The starting design was a nanobody modelled against the [ribosomal protein bS18]-alanine N-acetyltransferase of a Mollicutes bacterium. All structures and changes in binding described here were computed predictions, with no laboratory measurement behind them.

Target sequence: MIREVNSDDIIAIQELIKELDSNVQIDINNDPFTHYYLFYEDSEIKGFISYAIIYERCELNYILVKSKYRHQGIASKLIEHMIKYCYNSNCVNITLEVNENNNRAITLYRKYGFKEIAIRKNYYGTEHGILMERVLNRE

Starting nanobody: QVQLQESGGGLVQPGGSLRLSCAASGSIIIFRYMGWYRQPPGKQREWVATITDDGKTFYADSVKGRFAISRDNAKNTVYLQMNDLKPEDTAVYYCNARYFRIESWGQGTQVTVSS

Predicted structure:
Amino acid sequence: MIREVNSDDIIAIQELIKELDSNVQIDINNDPFTHYYLFYEDSEIKGFISYAIIYERCELNYILVKSKYRHQGIASKLIEHMIKYCYNSNCVNITLEVNENNNRAITLYRKYGFKEIAIRKNYYGTEHGILMERVLNRE
Amino acid sequence: QVQLQESGGGLVQPGGSLRLSCAASGSIIIFRYMGWYRQPPGKQREWVATITDDGKTFYADSVKGRFAISRDNAKNTVYLQMNDLKPEDTAVYYCNARYFRIESWGQGTQVTVSS
């Protein structure tokens, strides 16, 4: 199940983030705009999503799944949760940056209606970031 | 990586005003959110104000009505006008720029409100 992060979850989530991006620290009290949700099952945190909603726009910060639980639809469920939350929050779009070499993530985002709209040179050091956007239509 | 530099801090009496500036080394248009945070003595850093790239502004309750954030994209600068200053506003003030999970922080400028 997907639930909101609380203070008791911080150590576990920071360990998960360090596995994938060792230069990032999470502070759930840093700002009023950022939402933090985790995937919890079998008494274990298996995945994590973080996104910010400021006015009408959503920006995906992180979507992470423990390596041993990948390919089991957890990332898909986290994305579906974010899209539903953004729709109910009257967002007009969701945007994200993804490493140009992360073909599995790019394929997953395209499945959920994200389209490439720009390339951000060296966003990931020597590798480029691809800016992707899903427009939220209410028609 | 954008470099941020704050200026305009100083010593002011209660009820006084200061205007902080945050100059960026590059275009601030690409940062969708710019803002100010402050760290009071012995406390954790706290959010003060945010301005979006299309000019919407948001404030912490403790400063609402007294502080005003603005931006000048041509000068790559964000401002914080602080009016009716109180001793509780004493802190190091930090400028922040955000684009997704990437944040840039300035070095801070000291504001002291004291008789």

Residues are numbered sequentially along each chain, not by an antibody scheme. The nanobody's third binding loop, CDR3, lay against the target's strands and neighboring loops. Its Phe100 rested among target Glu59, Thr95, Leu96, Glu97 and Leu131, while its Tyr99, Arg101 and Ile102 reached the target loop carrying Tyr123 and Tyr124. In CDR1, Arg32 and Tyr33 met target Glu59. CDR2 covered target Ile54 and Tyr55 and paired its Asp53 with target Arg57, and framework Trp47 leaned on target Pro32 and Phe33.

Each step made one or more swaps in the template, the best design up to that point.

## Step 1: Positions 32, 98 and 100

Swapping arginine 32 to asparagine, arginine 98 to threonine and phenylalanine 100 to methionine was expected to reduce affinity sharply. In the template, the arginines formed salt bridges with target Glu59 and Asp31, respectively, and the phenylalanine lay against the strands. The variant could not be placed reliably, so its contacts were unknown and no single swap could be blamed.

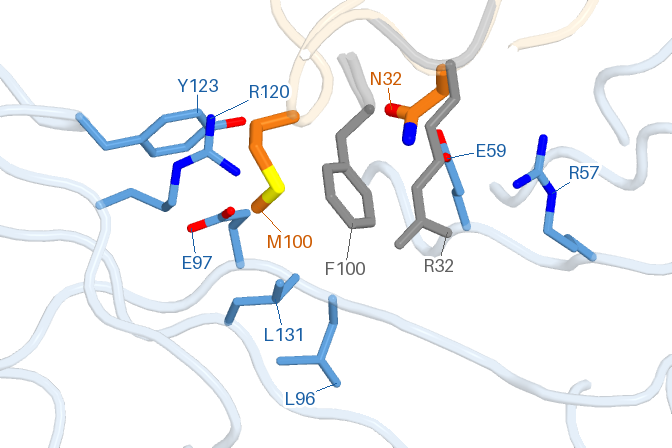
Phenylalanine 100 to methionine and arginine 32 to asparagine, overlaid on the template's pose near target Glu59 and Leu131, with old side chains gray, new ones orange and target residues blue. The close-ups each come from a single predicted structure, whose polar contacts are dashed; the text follows the consensus of the predictions, so the two can differ.

## Step 2: Positions 98, 99 and 101

A large loss of affinity was predicted for arginine 98 to tyrosine, tyrosine 99 to isoleucine and arginine 101 to glutamine. Binder Tyr99 had hydrogen-bonded to target Glu97 and Arg120, which an isoleucine side chain cannot do. The swaps also removed positive charge near an acidic surface. Either change may have mattered, but no dependable pose emerged.

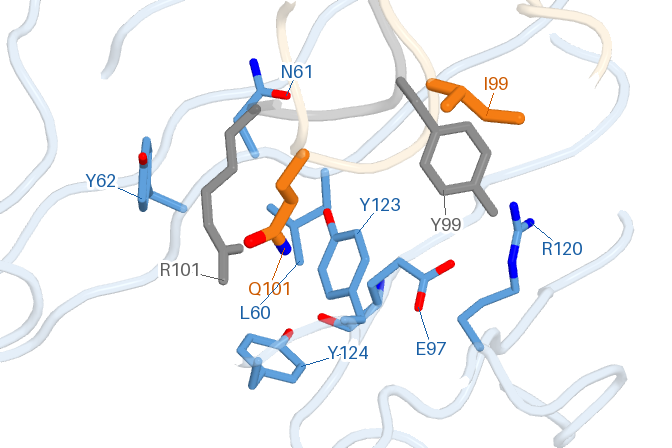
Arginine 101 to glutamine and tyrosine 99 to isoleucine, overlaid on the template's pose near target Asn61, Glu97 and Arg120.

## Step 3: Position 101

On its own, arginine 101 to asparagine was expected to reduce affinity. The arginine had lain along target Asn61 and Tyr62, hydrogen-bonding to the Asn61 backbone and to Tyr124. The shorter asparagine perhaps could not replace those contacts in this template, though its placement was uncertain.

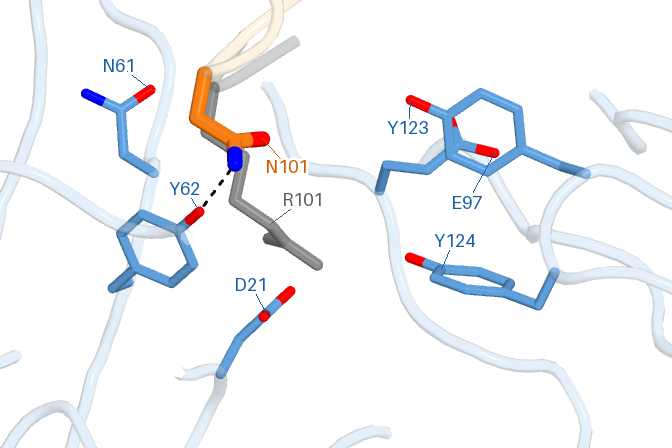
Arginine 101 to asparagine near target Asn61, Tyr62 and Tyr124.

## Step 4: Positions 98 and 101

Arginine 98 to phenylalanine with arginine 101 to lysine lowered the expected affinity greatly. Phenylalanine could not keep the salt bridge to target Asp31, and lysine retained arginine's charge without its broad hydrogen-bonding group. The pose was again unresolved, leaving each swap's share unknown.

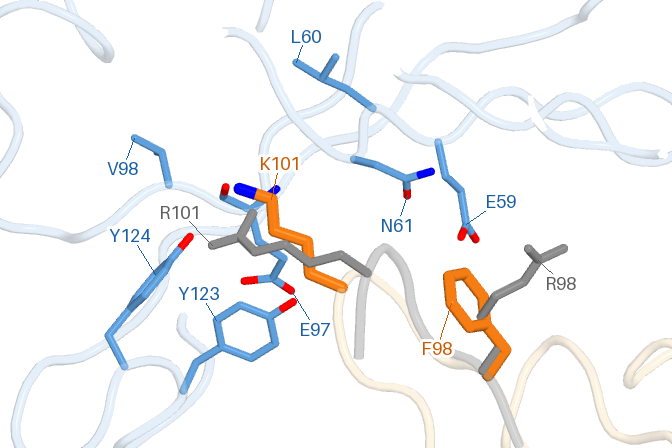
Arginine 101 to lysine and arginine 98 to phenylalanine, overlaid on the template's pose near target Asn61 and Tyr124.

## Step 5: Positions 33 and 58

Together, tyrosine 33 to asparagine and phenylalanine 58 to leucine were expected to enhance affinity greatly. Binder Tyr33 had simply pressed against target Ile54 and Glu59, whereas Asn33 kept the Ile54 contact and hydrogen-bonded to Glu59. Binder Leu58 stayed on target Tyr55 but lost the phenylalanine's contact with Ile54. A small amide donor plausibly suited the carboxylate better than a bulky ring, although neither swap was tested alone. Both entered the template.

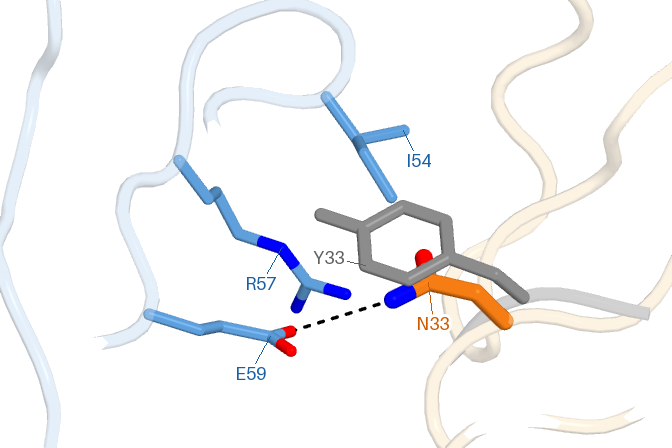
Tyrosine 33 to asparagine beside target Ile54, Arg57 and Glu59.

## Step 6: Position 102

Changing isoleucine 102 to arginine enhanced the predicted affinity. Isoleucine had offered target Tyr123 only a nonpolar surface. Arginine preserved that packing and added hydrogen bonds to the tyrosine's backbone and side chain, which probably explained the gain. The swap was carried forward.

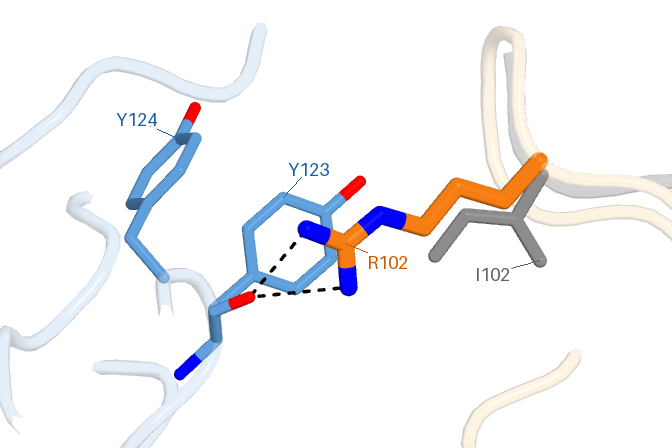
Isoleucine 102 to arginine beside target Tyr123 and Tyr124.

## Step 7: Positions 30 and 33

Isoleucine 30 to leucine and asparagine 33 to glutamine left the expected affinity essentially unchanged. Binder Leu30 still touched target Arg120, and the longer amide at 33 still met target Ile54 and hydrogen-bonded to Glu59. Similar chemistry apparently did similar work, and the template stayed as it was.

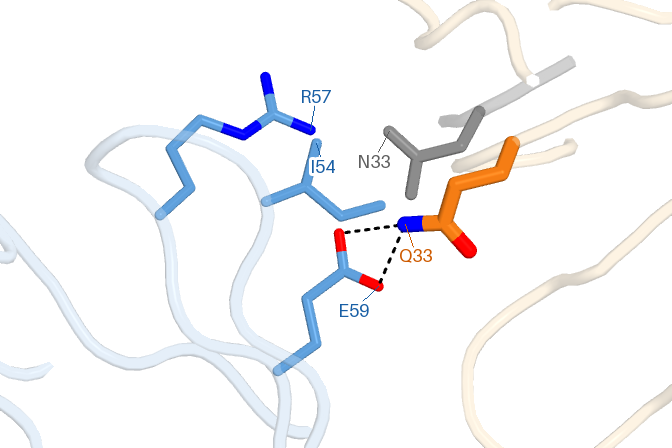
Asparagine 33 to glutamine beside target Ile54 and Glu59.

## Step 8: Positions 56, 100 and 101

The combination of lysine 56 to arginine, phenylalanine 100 to tyrosine and arginine 101 to asparagine was expected to enhance affinity. Binder Arg56 remained on target Tyr55 and gained a salt bridge to Glu56, despite approaching the target's positive Arg57. Binder Tyr100 kept the ring's packing and added a hydrogen bond to target Thr95. Binder Asn101 gave up target Asn61 and hydrogen-bonded to Tyr123 and Tyr124.

All three swaps joined the template. Asparagine 101 had been unfavorable in step 3, so either its new surroundings suited it better or its companions outweighed its cost.

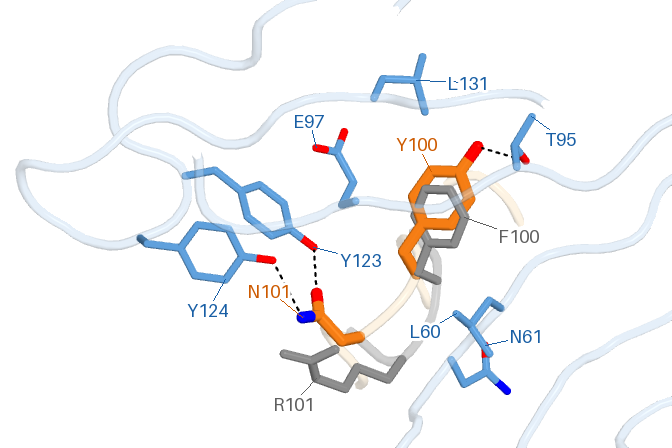
Phenylalanine 100 to tyrosine and arginine 101 to asparagine among target Asn61, Thr95, Tyr123 and Tyr124.

## Step 9: Positions 53, 58 and 98

With aspartate 53 to serine, leucine 58 to alanine and arginine 98 to lysine, predicted affinity fell steeply. In the current template, binder Asp53 paired with target Arg57, Leu58 nestled against target Phe33, Ile54 and Tyr55, and Arg98 touched target Asn61. Removing a charge partner and shrinking a hydrophobic side chain were both plausible causes, but the variant gave no trustworthy pose.

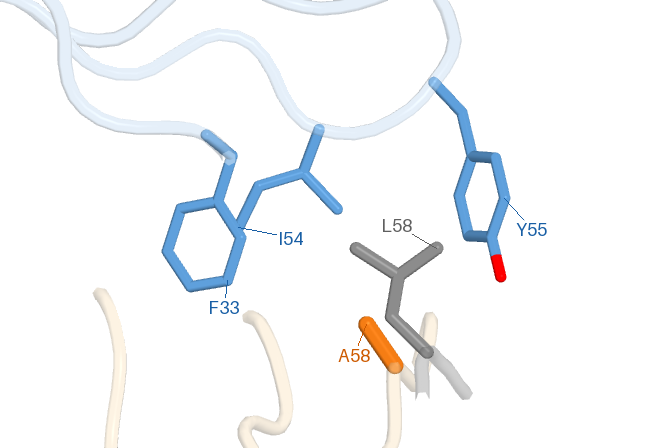
Leucine 58 to alanine beside target Phe33, Ile54 and Tyr55.

## Step 10: Position 50

Threonine 50 to phenylalanine was expected to reduce affinity. The ring kept threonine's contact with target Phe33 and reached Ile54, but binder Leu58 lost its own hold on that isoleucine. The added bulk may have crowded a patch that was already adequately filled.

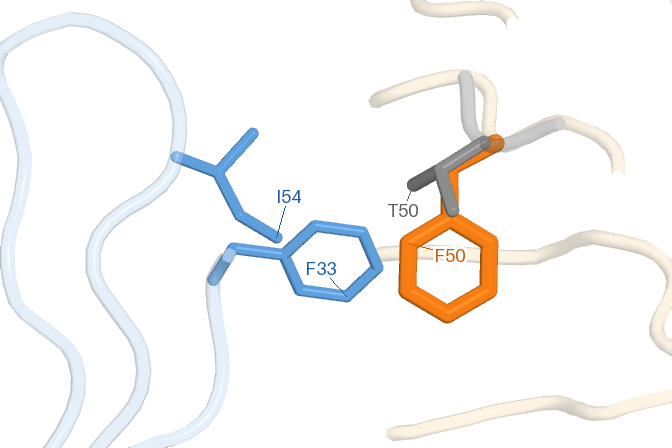
Threonine 50 to phenylalanine against target Phe33 and Ile54.

## Step 11: Positions 50, 99 and 100

Swapping threonine 50 to serine, tyrosine 99 to phenylalanine and tyrosine 100 to arginine brought a large drop in expected affinity. Binder Ser50 still touched target Phe33, but Phe99, lacking a hydroxyl, lost the hydrogen bonds to target Glu97 and Arg120. Binder Arg100 abandoned most of the ring's strand contacts and sat near the target's like-charged Arg120. The CDR3 swaps therefore seemed the likelier causes.

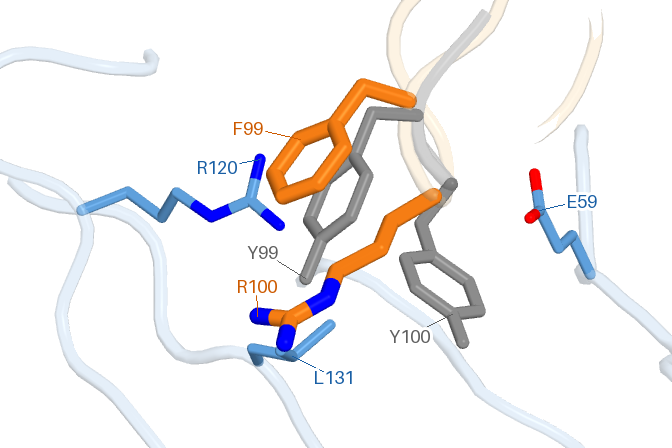
Tyrosine 100 to arginine and tyrosine 99 to phenylalanine near target Glu59, Arg120 and Leu131, with the template overlaid on the new pose.

## Step 12: Position 100

Reverting tyrosine 100 to phenylalanine reduced the predicted affinity. The ring touched the same residues, but the hydrogen bond to target Thr95 disappeared. This swap isolated one part of step 8 and suggested that the hydroxyl made a contribution of its own.

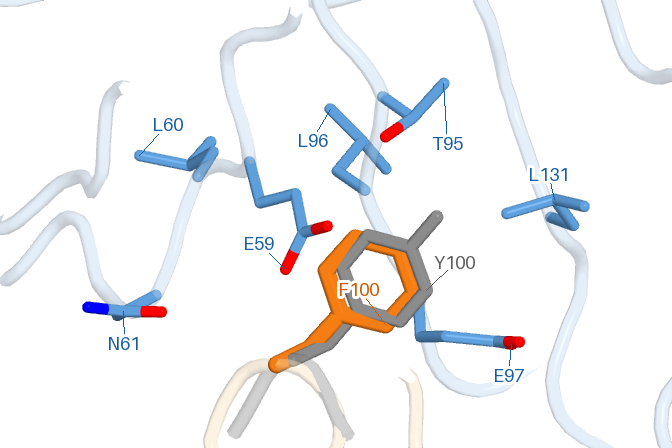
Tyrosine 100 to phenylalanine among target Glu59, Thr95, Glu97 and Leu131.

## Step 13: Positions 29, 56 and 103

Isoleucine 29 to valine, arginine 56 to proline and glutamate 103 to asparagine were expected to reduce affinity severely. The shorter side chains at binder positions 29 and 103 no longer held target Tyr123 and Asn29, respectively. Binder Pro56 stayed against target Tyr55 but lost the salt bridge to Glu56, and it may also have constrained CDR2. These losses could not be weighed separately.

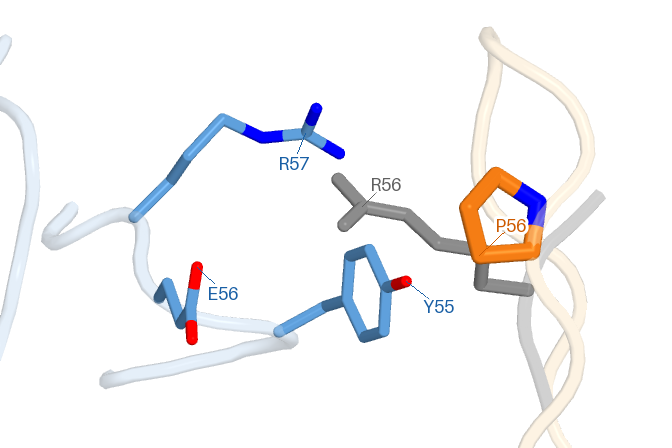
Arginine 56 to proline beside target Tyr55, Glu56 and Arg57.

## Step 14: Positions 102 and 103

For arginine 102 to tyrosine with glutamate 103 to glutamine, the prediction was reduced affinity. Binder Tyr102 only grazed target Tyr123, losing the hydrogen bond to its backbone. Binder Gln103 removed a negative charge near target Asp27 but also lost the bond to Asn29. Any relief from repulsion was apparently too small to compensate.

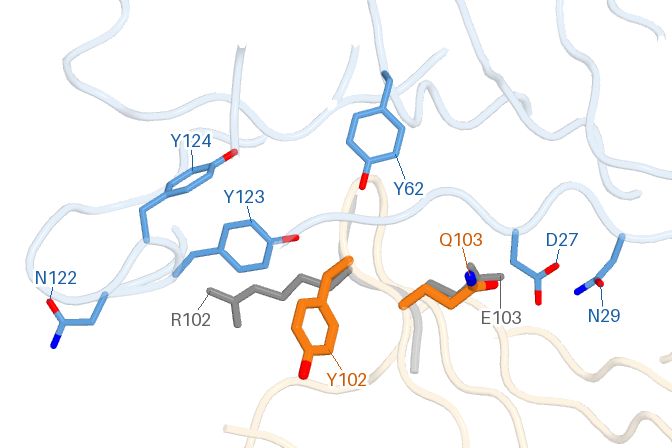
Arginine 102 to tyrosine and glutamate 103 to glutamine near target Asp27, Asn29 and Tyr123.

## Step 15: Position 32

Arginine 32 to serine was expected to make little difference to affinity. Serine made no lasting contact, so the salt bridge with target Glu59 vanished, along with an unfavorable approach to target Arg57. These effects may have cancelled, or new binder contacts with target Arg120 may have compensated. The template kept its arginine.

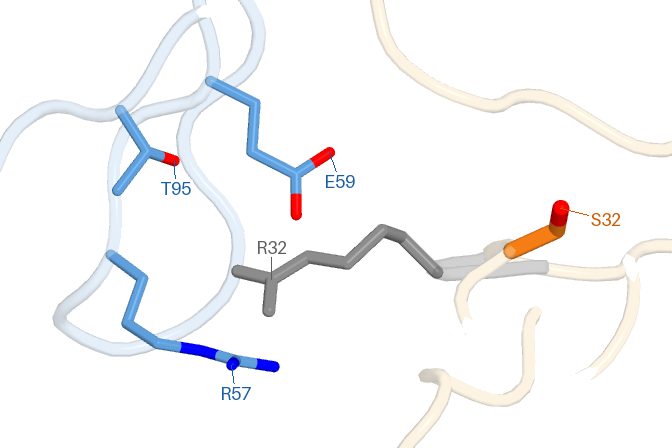
Arginine 32 to serine near target Arg57, Glu59 and Thr95.

## Step 16: Positions 53, 56 and 58

Changing aspartate 53 to tyrosine, arginine 56 to tyrosine and leucine 58 to methionine cut the expected affinity heavily. Methionine preserved leucine's contacts, but the tyrosines could not replace the salt bridges to target Arg57 and Glu56. The nanobody shifted, and its Asn33 lost hold of target Ile54 and Glu59. This suggested that CDR2's charge pairs helped set the whole pose.

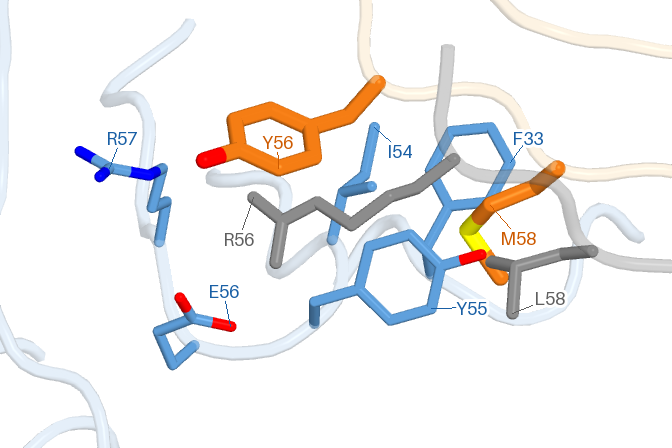
Leucine 58 to methionine and arginine 56 to tyrosine near target Phe33, Tyr55, Glu56 and Arg57.

## The resulting design

The best design was the template from step 8, with a predicted affinity far above that of the start and a confidently modelled interface. It carried the new residues Asn33, Arg56, Leu58, Tyr100, Asn101 and Arg102.

Final nanobody: QVQLQESGGGLVQPGGSLRLSCAASGSIIIFRNMGWYRQPPGKQREWVATITDDGRTLYADSVKGRFAISRDNAKNTVYLQMNDLKPEDTAVYYCNARYYNRESWGQGTQVTVSS

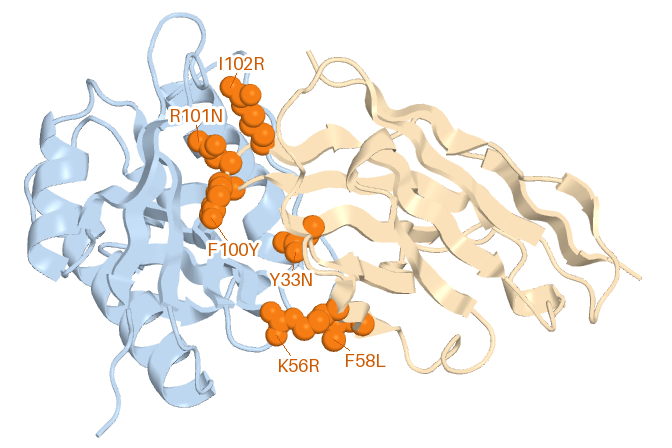
The final complex, with the target pale blue, the binder pale orange and side chains that differ from the start as orange spheres.

In CDR3, the predictions favored tyrosine at 100, its ring against the strands and its hydroxyl at target Thr95, and arginine at 102, hydrogen-bonding to target Tyr123. Single swaps supported both. Evidence from combined swaps pointed to an amide at binder position 33 facing target Glu59, a medium-sized hydrophobic residue at 58, tyrosine at 99, and an acid at 53 and arginine at 56 to complement target Arg57 and Glu56. Binder position 32 tolerated serine, while the preference at 101 remained unsettled.

The predictions disfavored a bulky ring at binder position 50, along with combinations that removed the ring at 100 or the charge pairs of CDR2. Every variant replacing binder Arg98 also fared much worse, though it was never changed alone. Overall, they favored modestly sized side chains on the target's Phe33, Ile54 and Tyr55 patch, with matched charges beside it and hydrogen-bonding groups along the strands and the Tyr123 loop.